Engineer: The target is the NikR nickel-binding C-terminal domain-containing protein from unclassified Euryarchaeota.

Target sequence: MVVFSISMGSKELKDFDETWKALGYASRSDAIRNAVHKFAAQNKWTKITSESEHFLISIVYESKKKHNVHEVMHDFADVIHSSMHTHFNDTCVEQLVLRGDTGRVQEMLGHLASLKEVRVCNCIV

Starting minibinder: GLTITREVTDERITVTITWDDGKEVITSEIDTPKDEEGLRLLPIMVEMQLRFVYSLVQEILRRRQ

The predicted pose of the binder on its target:
């Protein structure tokens, strides 16, 4: 077992403590361990089926960022198998089923991650 | 209440959800698949669409409370 230390502001820590207690974690360490596992899994693709090379991602952005998001989607059209676009108010969500070369998929995710005020989630289901 | 409509065309499958007072509208579109693999995955895509839209409705309601 490895032990390490982190420093946090008192307000940040208080907010964190209130959150993990409300979510029912057993301890601060348990909550942090879970958060670290989720962080490490962020770059993991979600396969749609156990036999599929298909991956699912969601992209959440405000409509003003549509050009930036769609430029990346255009550049990586070769790995986009299917798409779903949801729009409400000024918010857009793209849900993409990706298939193709894993290196190209990883490159696409990197480009999306670099866009400001655009959120990418690959943990649906 | 809540109104849900669904439209299927050669190009898109569109789900529109409207609240009773007409103030909130959510539109979700899936490009209609053109190949056999797309059609095989379509039920999964539709399930994702419905689950996601439901989550959005719940989040909007939460923000108003």
């Amino acid at each position: 077992m490895v032990v390490f230390s982190i420093s946090m502001g008192s307000k940040e820590l208080k907010d964190f403590d209130e959150t993990w207690k409300a979510l029912g974690y057993a301890s601060r360490s348990d909550a942090i361990r879970n958060a670290v596992h989720k962080f490490a899994a962020q770059n993991k693709w979600t396969k749609i089926t156990s036999e599929s090379e298909h991956f699912l991602i969601s992209i959440v952005y405000e409509s003003k960022k549509k050009h930036n998001v769609h430029e990346v989607m255009h550049d990586f059209a070769d790995v986009i198998h299917s798409s779903m676009h949801t729009h409400f108010n000024d918010t857009c969500v793209e849900q993409l089923v990706l298939r193709g070369d894993t290196g190209r998929v990883q490159e696409m995710l990197g480009h999306l991650a670099s866009l400001k005020e655009v959120r990418v989630c690959n943990c649906i289901v | 209440g809540l109104t849900i409509t669904r439209e299927v065309t050669d190009e898109r499958i569109t789900v529109t959800i409207t609240w009773d007072d007409g103030k909130e509208v959510i539109t979700s579109e899936i490009d209609t698949p053109k190949d056999e693999e797309g059609l095989r995955l379509l039920p999964i895509m539709v399930e994702m669409q419905l689950r996601f839209v439901y989550s959005l409705v719940q989040e909007i309601l939460r923000r108003r409370q």

Analyst: All structures and effects on binding here are computed, not measured.

Engineer: Does D31E make the binder less effective?

Analyst: No, it is predicted to be about equally effective. Neither version of this strand 3 residue yields a reliably placed binder, so the starting design stays.

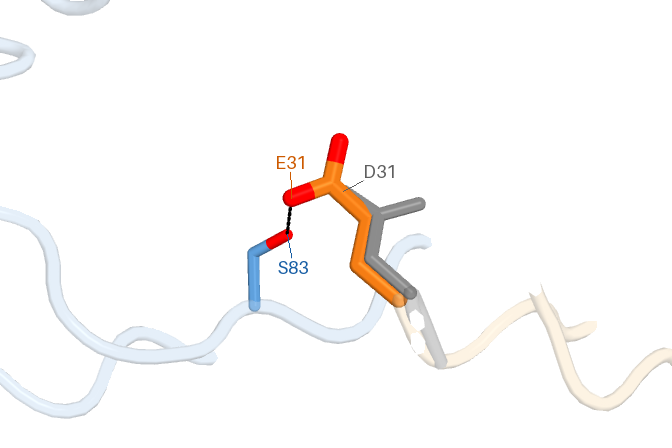
D31E beside target S83, with the old side chain gray, the new one orange and target residues blue. In every panel, a dashed line is a polar contact in that particular model; the discussion ignores those that don't recur across predictions.

Engineer: What's the verdict on T18I, L41F and E47R together?

Analyst: Favorable: stronger predicted binding, making this the best design so far. The binder now docks convincingly, with F41 in helix 1 against target H54, while its I18 and R47 make no lasting contact. Ring packing may help, but no edit can be credited separately.

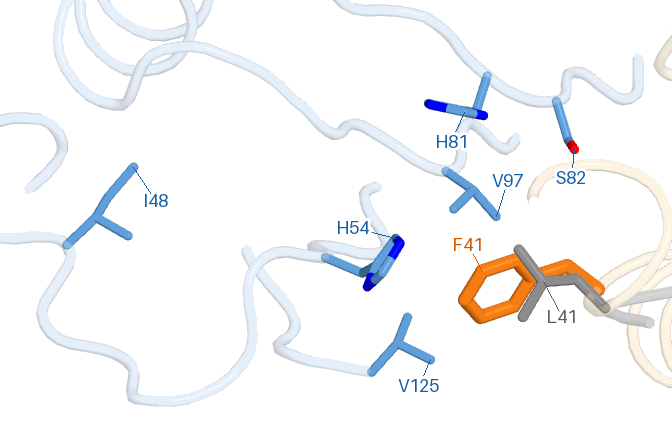
L41F among target residues including H54, H81 and V97.

Engineer: Building on that, is binding worse or better with L56N?

Analyst: Far worse, by prediction. Binder L56 in helix 1 rests against target F88, and the mutant has no dependable placement. A polar amide probably suits that aromatic surface poorly.

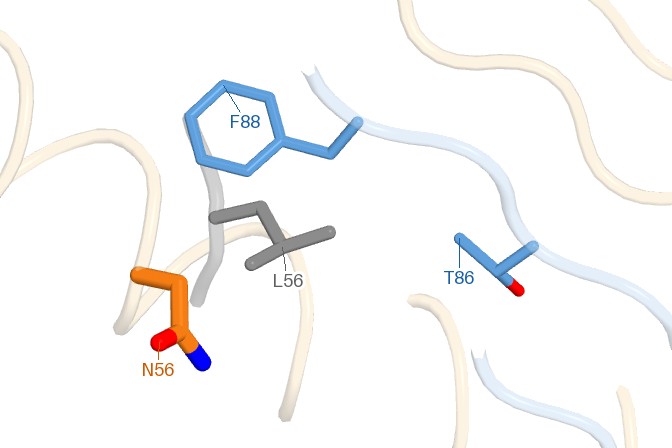
L56N laid onto the earlier pose, near target T86 and F88.

Engineer: Does F52A weaken binding?

Analyst: Yes, predicted binding is far weaker. Binder F52 covers target T86 and V93, and with alanine the docking becomes uncertain. Removing the ring likely leaves a gap between helix and target.

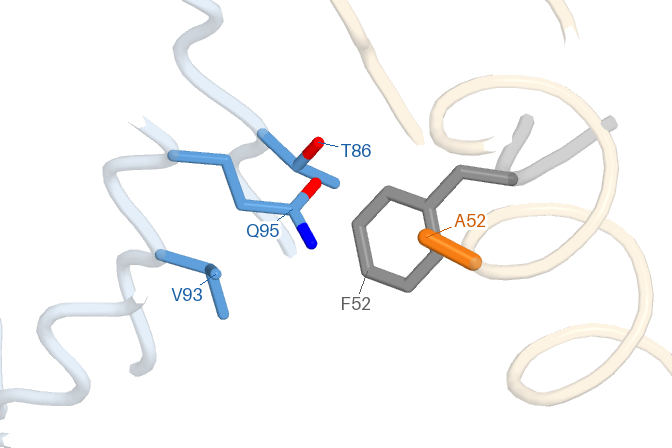
F52A facing target T86, V93 and Q95.

Engineer: What's the verdict on S28N?

Analyst: Unfavorable: much weaker predicted binding. Binder S28 in strand 3 nestles against target T86 and hydrogen-bonds to it, whereas the mutant finds no convincing fit. Asparagine can hydrogen-bond too, but may need too much room.

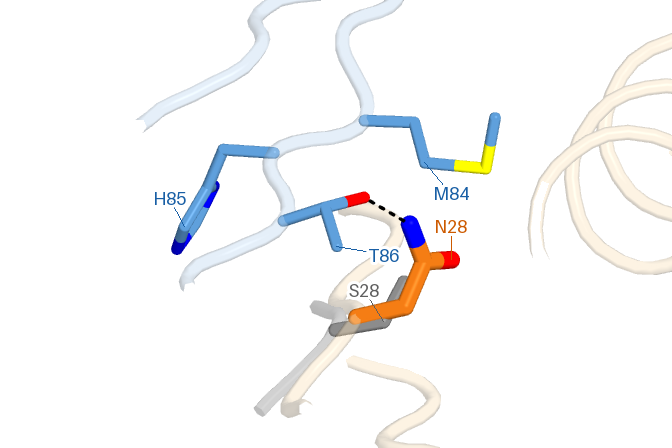
S28N beside target M84, H85 and T86.

Engineer: Is binding worse or better with E24Y?

Analyst: Worse, in the model. Binder E24, in a loop, only grazes target N89, and tyrosine holds no contact. So small a difference doesn't explain the decline.

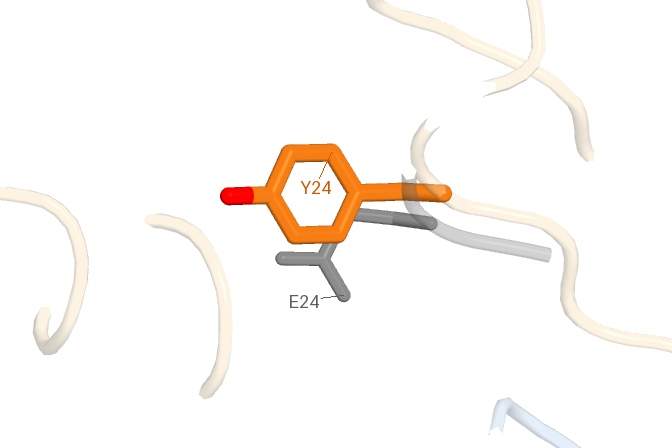
E24Y, with the old binder laid onto the new pose and no target residue close enough to draw.

Engineer: Does T32V make the binder less effective?

Analyst: No, it is predicted to be more effective, and becomes the best design so far. Neither residue steadily touches the target, so contacts offer no explanation. Valine might stabilize strand 3 itself.

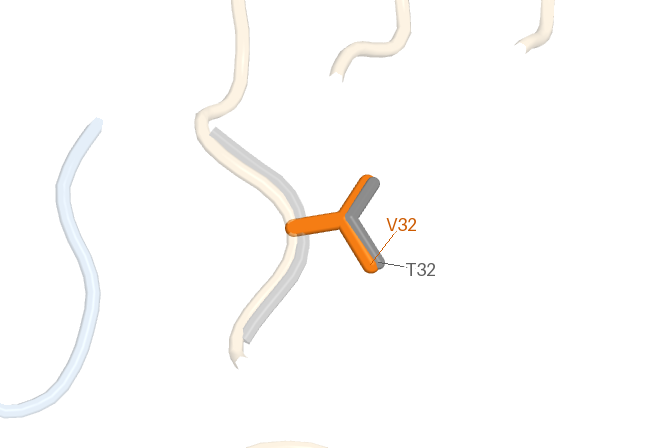
T32V, with the old binder overlaid on the new pose and no target residue nearby.

Engineer: What's the verdict on I26P, S28R and E37Q?

Analyst: Unfavorable: far weaker computed binding, with no reliable docking. Beforehand, binder I26 leans on target F88, binder S28 bonds to target T86, and binder E37 forms a hydrogen bond with target H54 and a salt bridge with target R99. Strand distortion, crowding or lost charge could each contribute.

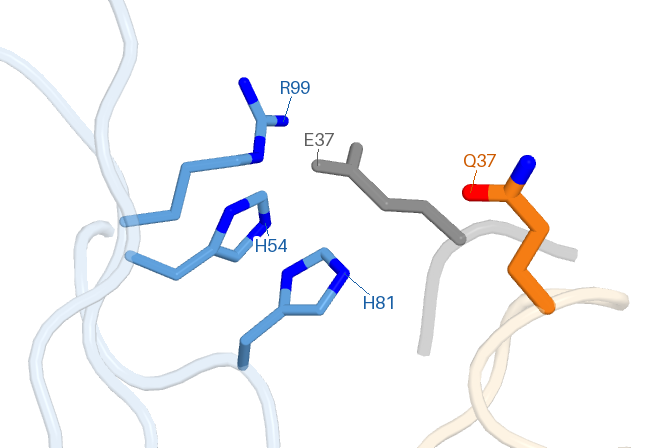
E37Q laid onto the earlier pose, near target H54, H81 and R99.

Engineer: Is binding worse or better with I26R, E37D and L56S?

Analyst: Far worse in the prediction, and the placement is uncertain. Both binder residues packed against target F88 turn polar, while aspartate keeps its charge but has less reach toward target R99. Their effects can't be separated.

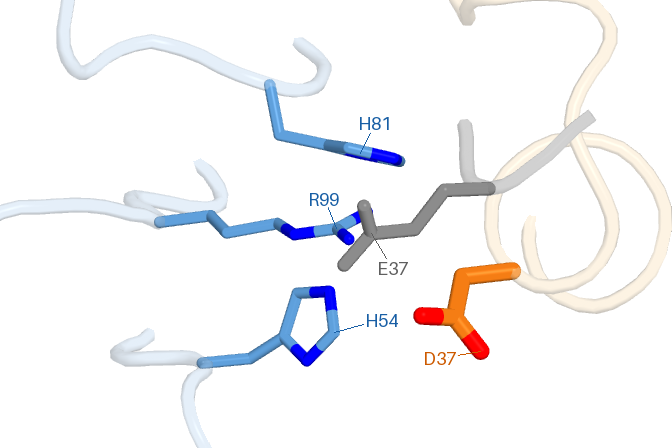
E37D near target H54, H81 and R99.

Engineer: Does E29A weaken binding?

Analyst: No, predicted binding is about equal, and the edit isn't kept. Both residues hydrogen-bond to target H85 backbone to backbone, which suggests the glutamate side chain is dispensable.

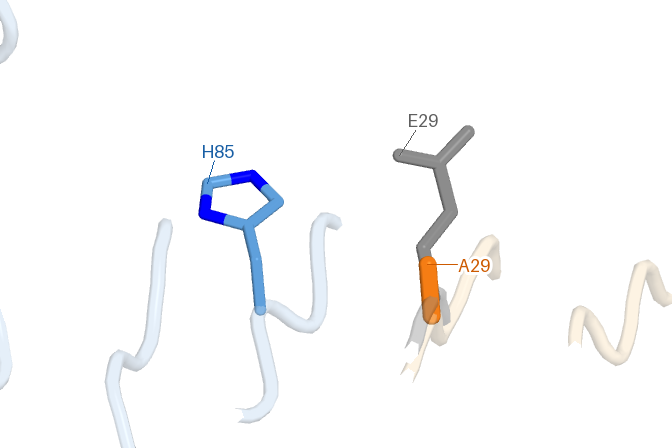
E29A opposite target H85.

Engineer: What's the verdict on V25S, L56W and R63M?

Analyst: Unfavorable: much weaker modelled binding. Binder positions 25 and 63 only skim the target, before and after. Tryptophan still meets target F88 and adds T91, but binder F52 trades target T86 for M84, and binder E37 leaves target H81. The bulky ring may displace the helix, though it isn't tested alone.

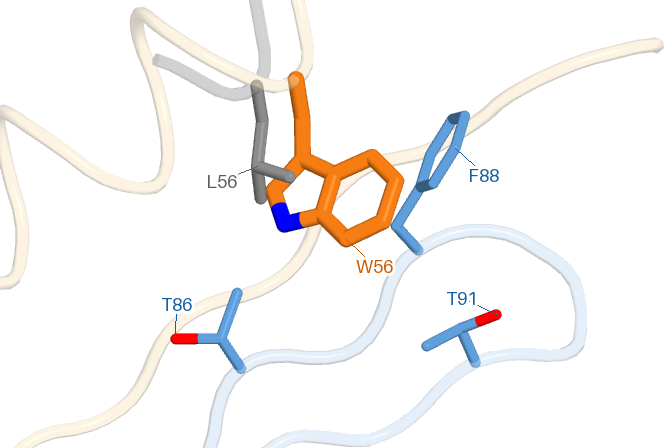
L56W beside target T86, F88 and T91.

Engineer: Is binding worse or better with S28A, I30V and F41L?

Analyst: Neither; the prediction is about unchanged, and these edits aren't kept. The smaller side chains give up the hydrogen bond to target T86 and close packing there and at M84, H54 and V97. New contacts from binder R12, V32 and P33 to target H81 and S82 may compensate. Serine's hydrogen bond appears not to be essential in this combination.

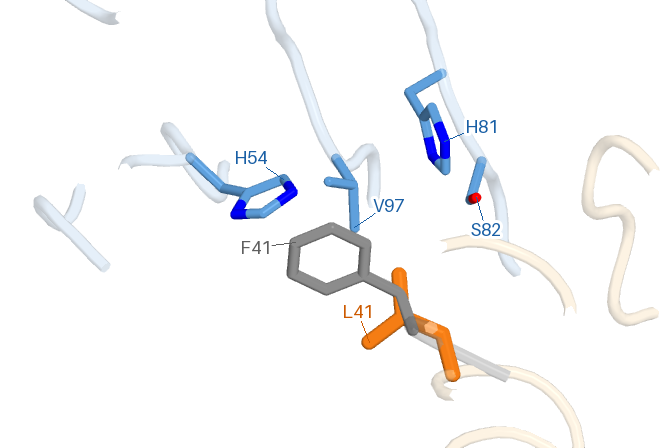
F41L among target H54, H81, S82 and V97.

Engineer: Does S28P make the binder less effective?

Analyst: Yes, far less, by prediction. Serine's fit against target T86 gives way to uncertain docking. Proline lacks a backbone NH and restricts the chain's shape, probably distorting the strand that pairs with the target.

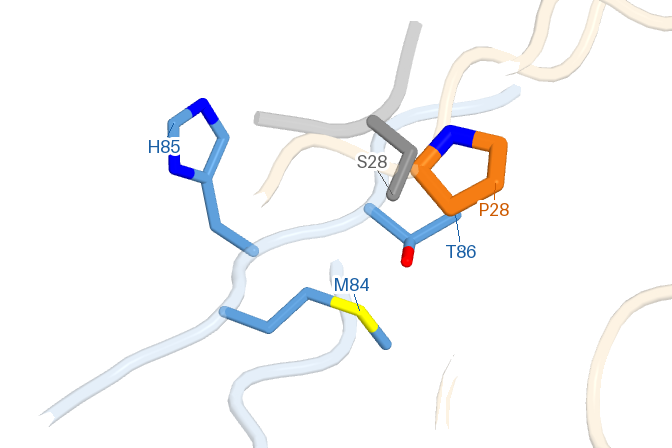
S28P beside target M84, H85 and T86.

Engineer: What's the verdict on M48L?

Analyst: Indifferent: no real predicted change, so methionine stays. Binder M48 in helix 1 lies against the target's L56 and Q95, while leucine just brushes the target's L56 and M84. Close packing here seems optional.

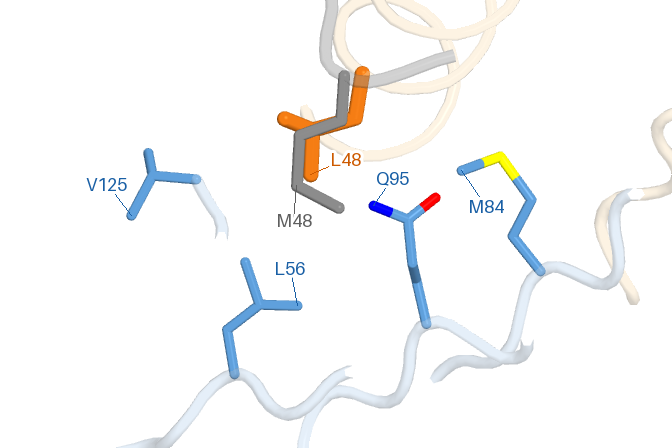
M48L near target L56, M84, Q95 and V125.

Engineer: Is binding worse or better with I26K?

Analyst: Far worse, as computed. Binder I26 in strand 3 presses against target F88, and the mutant can't be placed reliably. As with L56N, a polar replacement seems to spoil a hydrophobic cluster around that ring.

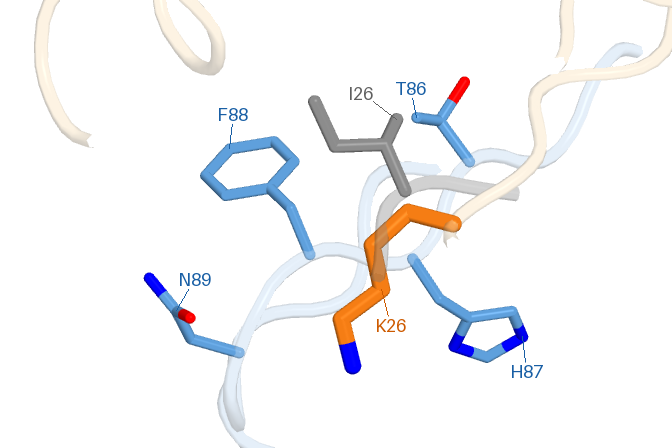
I26K near target T86, H87, F88 and N89.

Engineer: Do E29W, G38L and R47E weaken binding?

Analyst: Yes, predicted binding is far weaker, with no trustworthy pose. Beforehand, binder E29 and G38 use their backbones to hydrogen-bond to target H85 and H81 respectively, while binder R47 has no steady partner. Leucine may crowd a close approach that glycine allows, but the other edits could also be responsible.

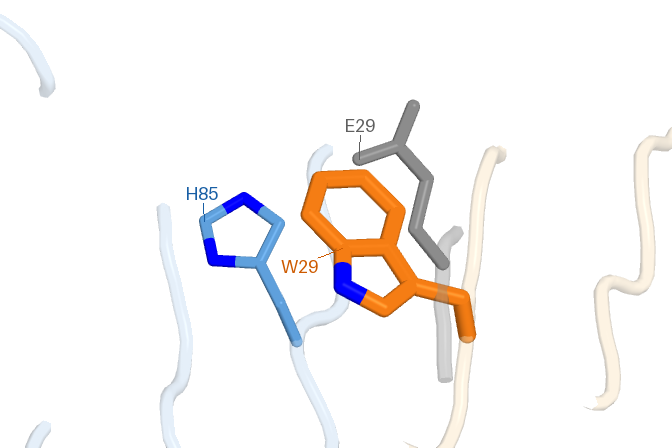
E29W opposite target H85.

Engineer: What's the verdict on K23P, E29V and P33E?

Analyst: Unfavorable: far weaker predicted binding and uncertain docking. Binder E29 pairs with target H85 through the backbone, while the binder's K23 brushes target N89 and its P33 brushes target H81 and S82. Those contacts explain little, though adding one proline and removing another might reshape both ends of strand 3.

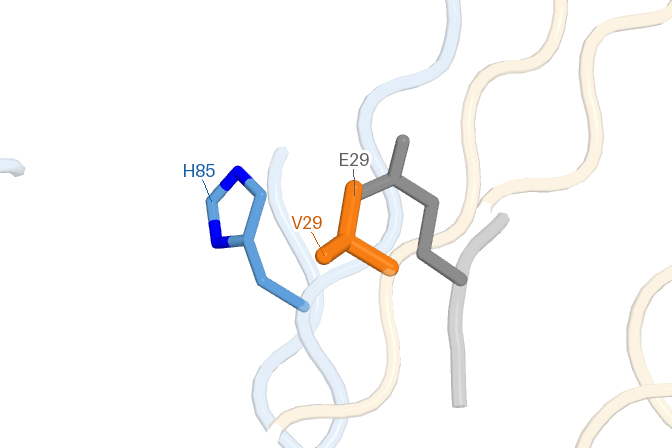
E29V opposite target H85.

Engineer: Is binding worse or better with S28L?

Analyst: Far worse, in the model. Serine sits snugly on target T86, but the leucine mutant has no convincing placement. Since asparagine also fares badly and alanine is tolerated in combination, limited space is the likely reason.

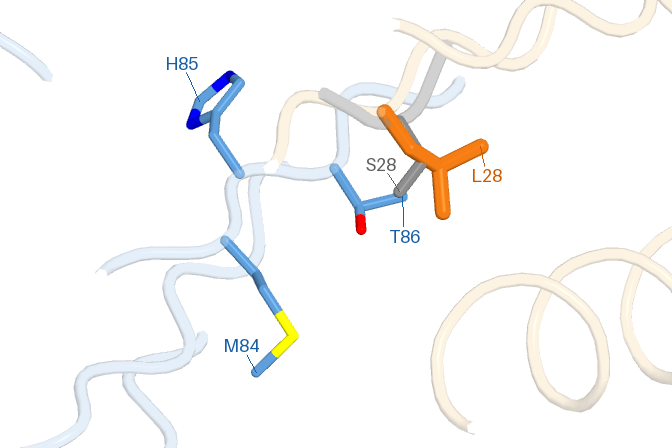
S28L beside target M84, H85 and T86.

Engineer: Does K34R make the binder less effective?

Analyst: No, it is predicted to be far more effective, and is kept. Neither loop residue steadily contacts the target, so the effect looks indirect. Binder R12 gains a hydrogen bond to the backbone of target H81, and binder V32 and P33 settle onto target S82 and H81. Meanwhile, target S83 loses a hydrogen bond from binder D31 and packing from binder M45, and binder E37 leaves target H81. The same gains appear in the S28A, I30V and F41L mutant without net benefit, so they aren't a full explanation.

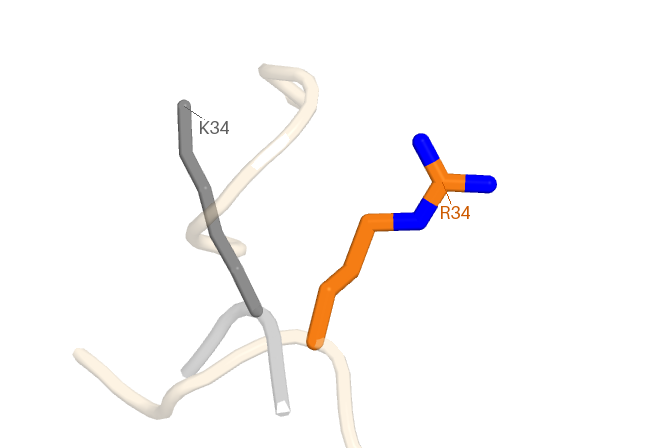
K34R, with no target residue close enough to draw.

Engineer: Which design is best overall?

Analyst: The one carrying T18I, T32V, K34R, L41F and E47R. It has a confidently modelled interface and is predicted to bind far better than the start.

Final sequence: GLTITREVTDERITVTIIWDDGKEVITSEIDVPRDEEGLRFLPIMVRMQLRFVYSLVQEILRRRQ

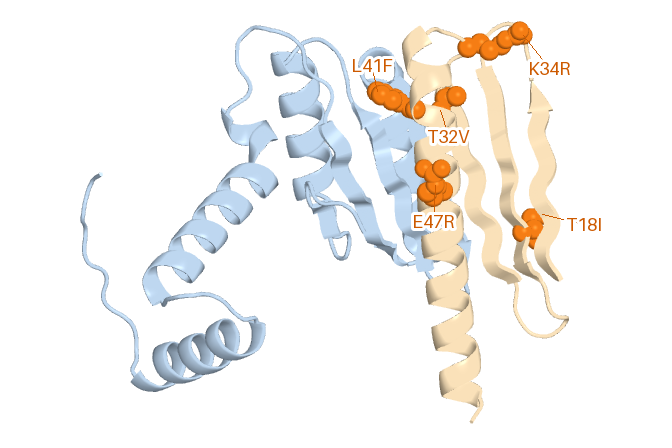
The final complex, with the target pale blue, the binder pale orange and side chains that differ from the start as orange spheres.

Engineer: What does this target want from a binder?

Analyst: The predictions favor strand pairing, with the backbones of binder T27, E29 and D31 bonded to target H87, H85 and S83. Within that strand, they favor a small residue such as serine at position 28, facing target T86.

They also favor hydrophobic cover: aliphatic binder I26 and L56 around target F88, and aromatic binder F52 over target T86 and V93. Binder I30, M45 and Q49 sit against target M84, with the glutamine hydrogen-bonding to target T86 and Q95, although no mutant isolates their roles.

At the other end, the favored design sets binder F41 against target H54 and H81, and acidic binder E37 beside target R99; neither is edited alone. Valine at binder position 32 and arginine at 34 each improve predicted binding, perhaps by shaping the binder's approach to target H81 and S82.

The predictions argue against polar residues at binder positions 26 and 56, stripping the ring from 52, and bulk or proline at 28.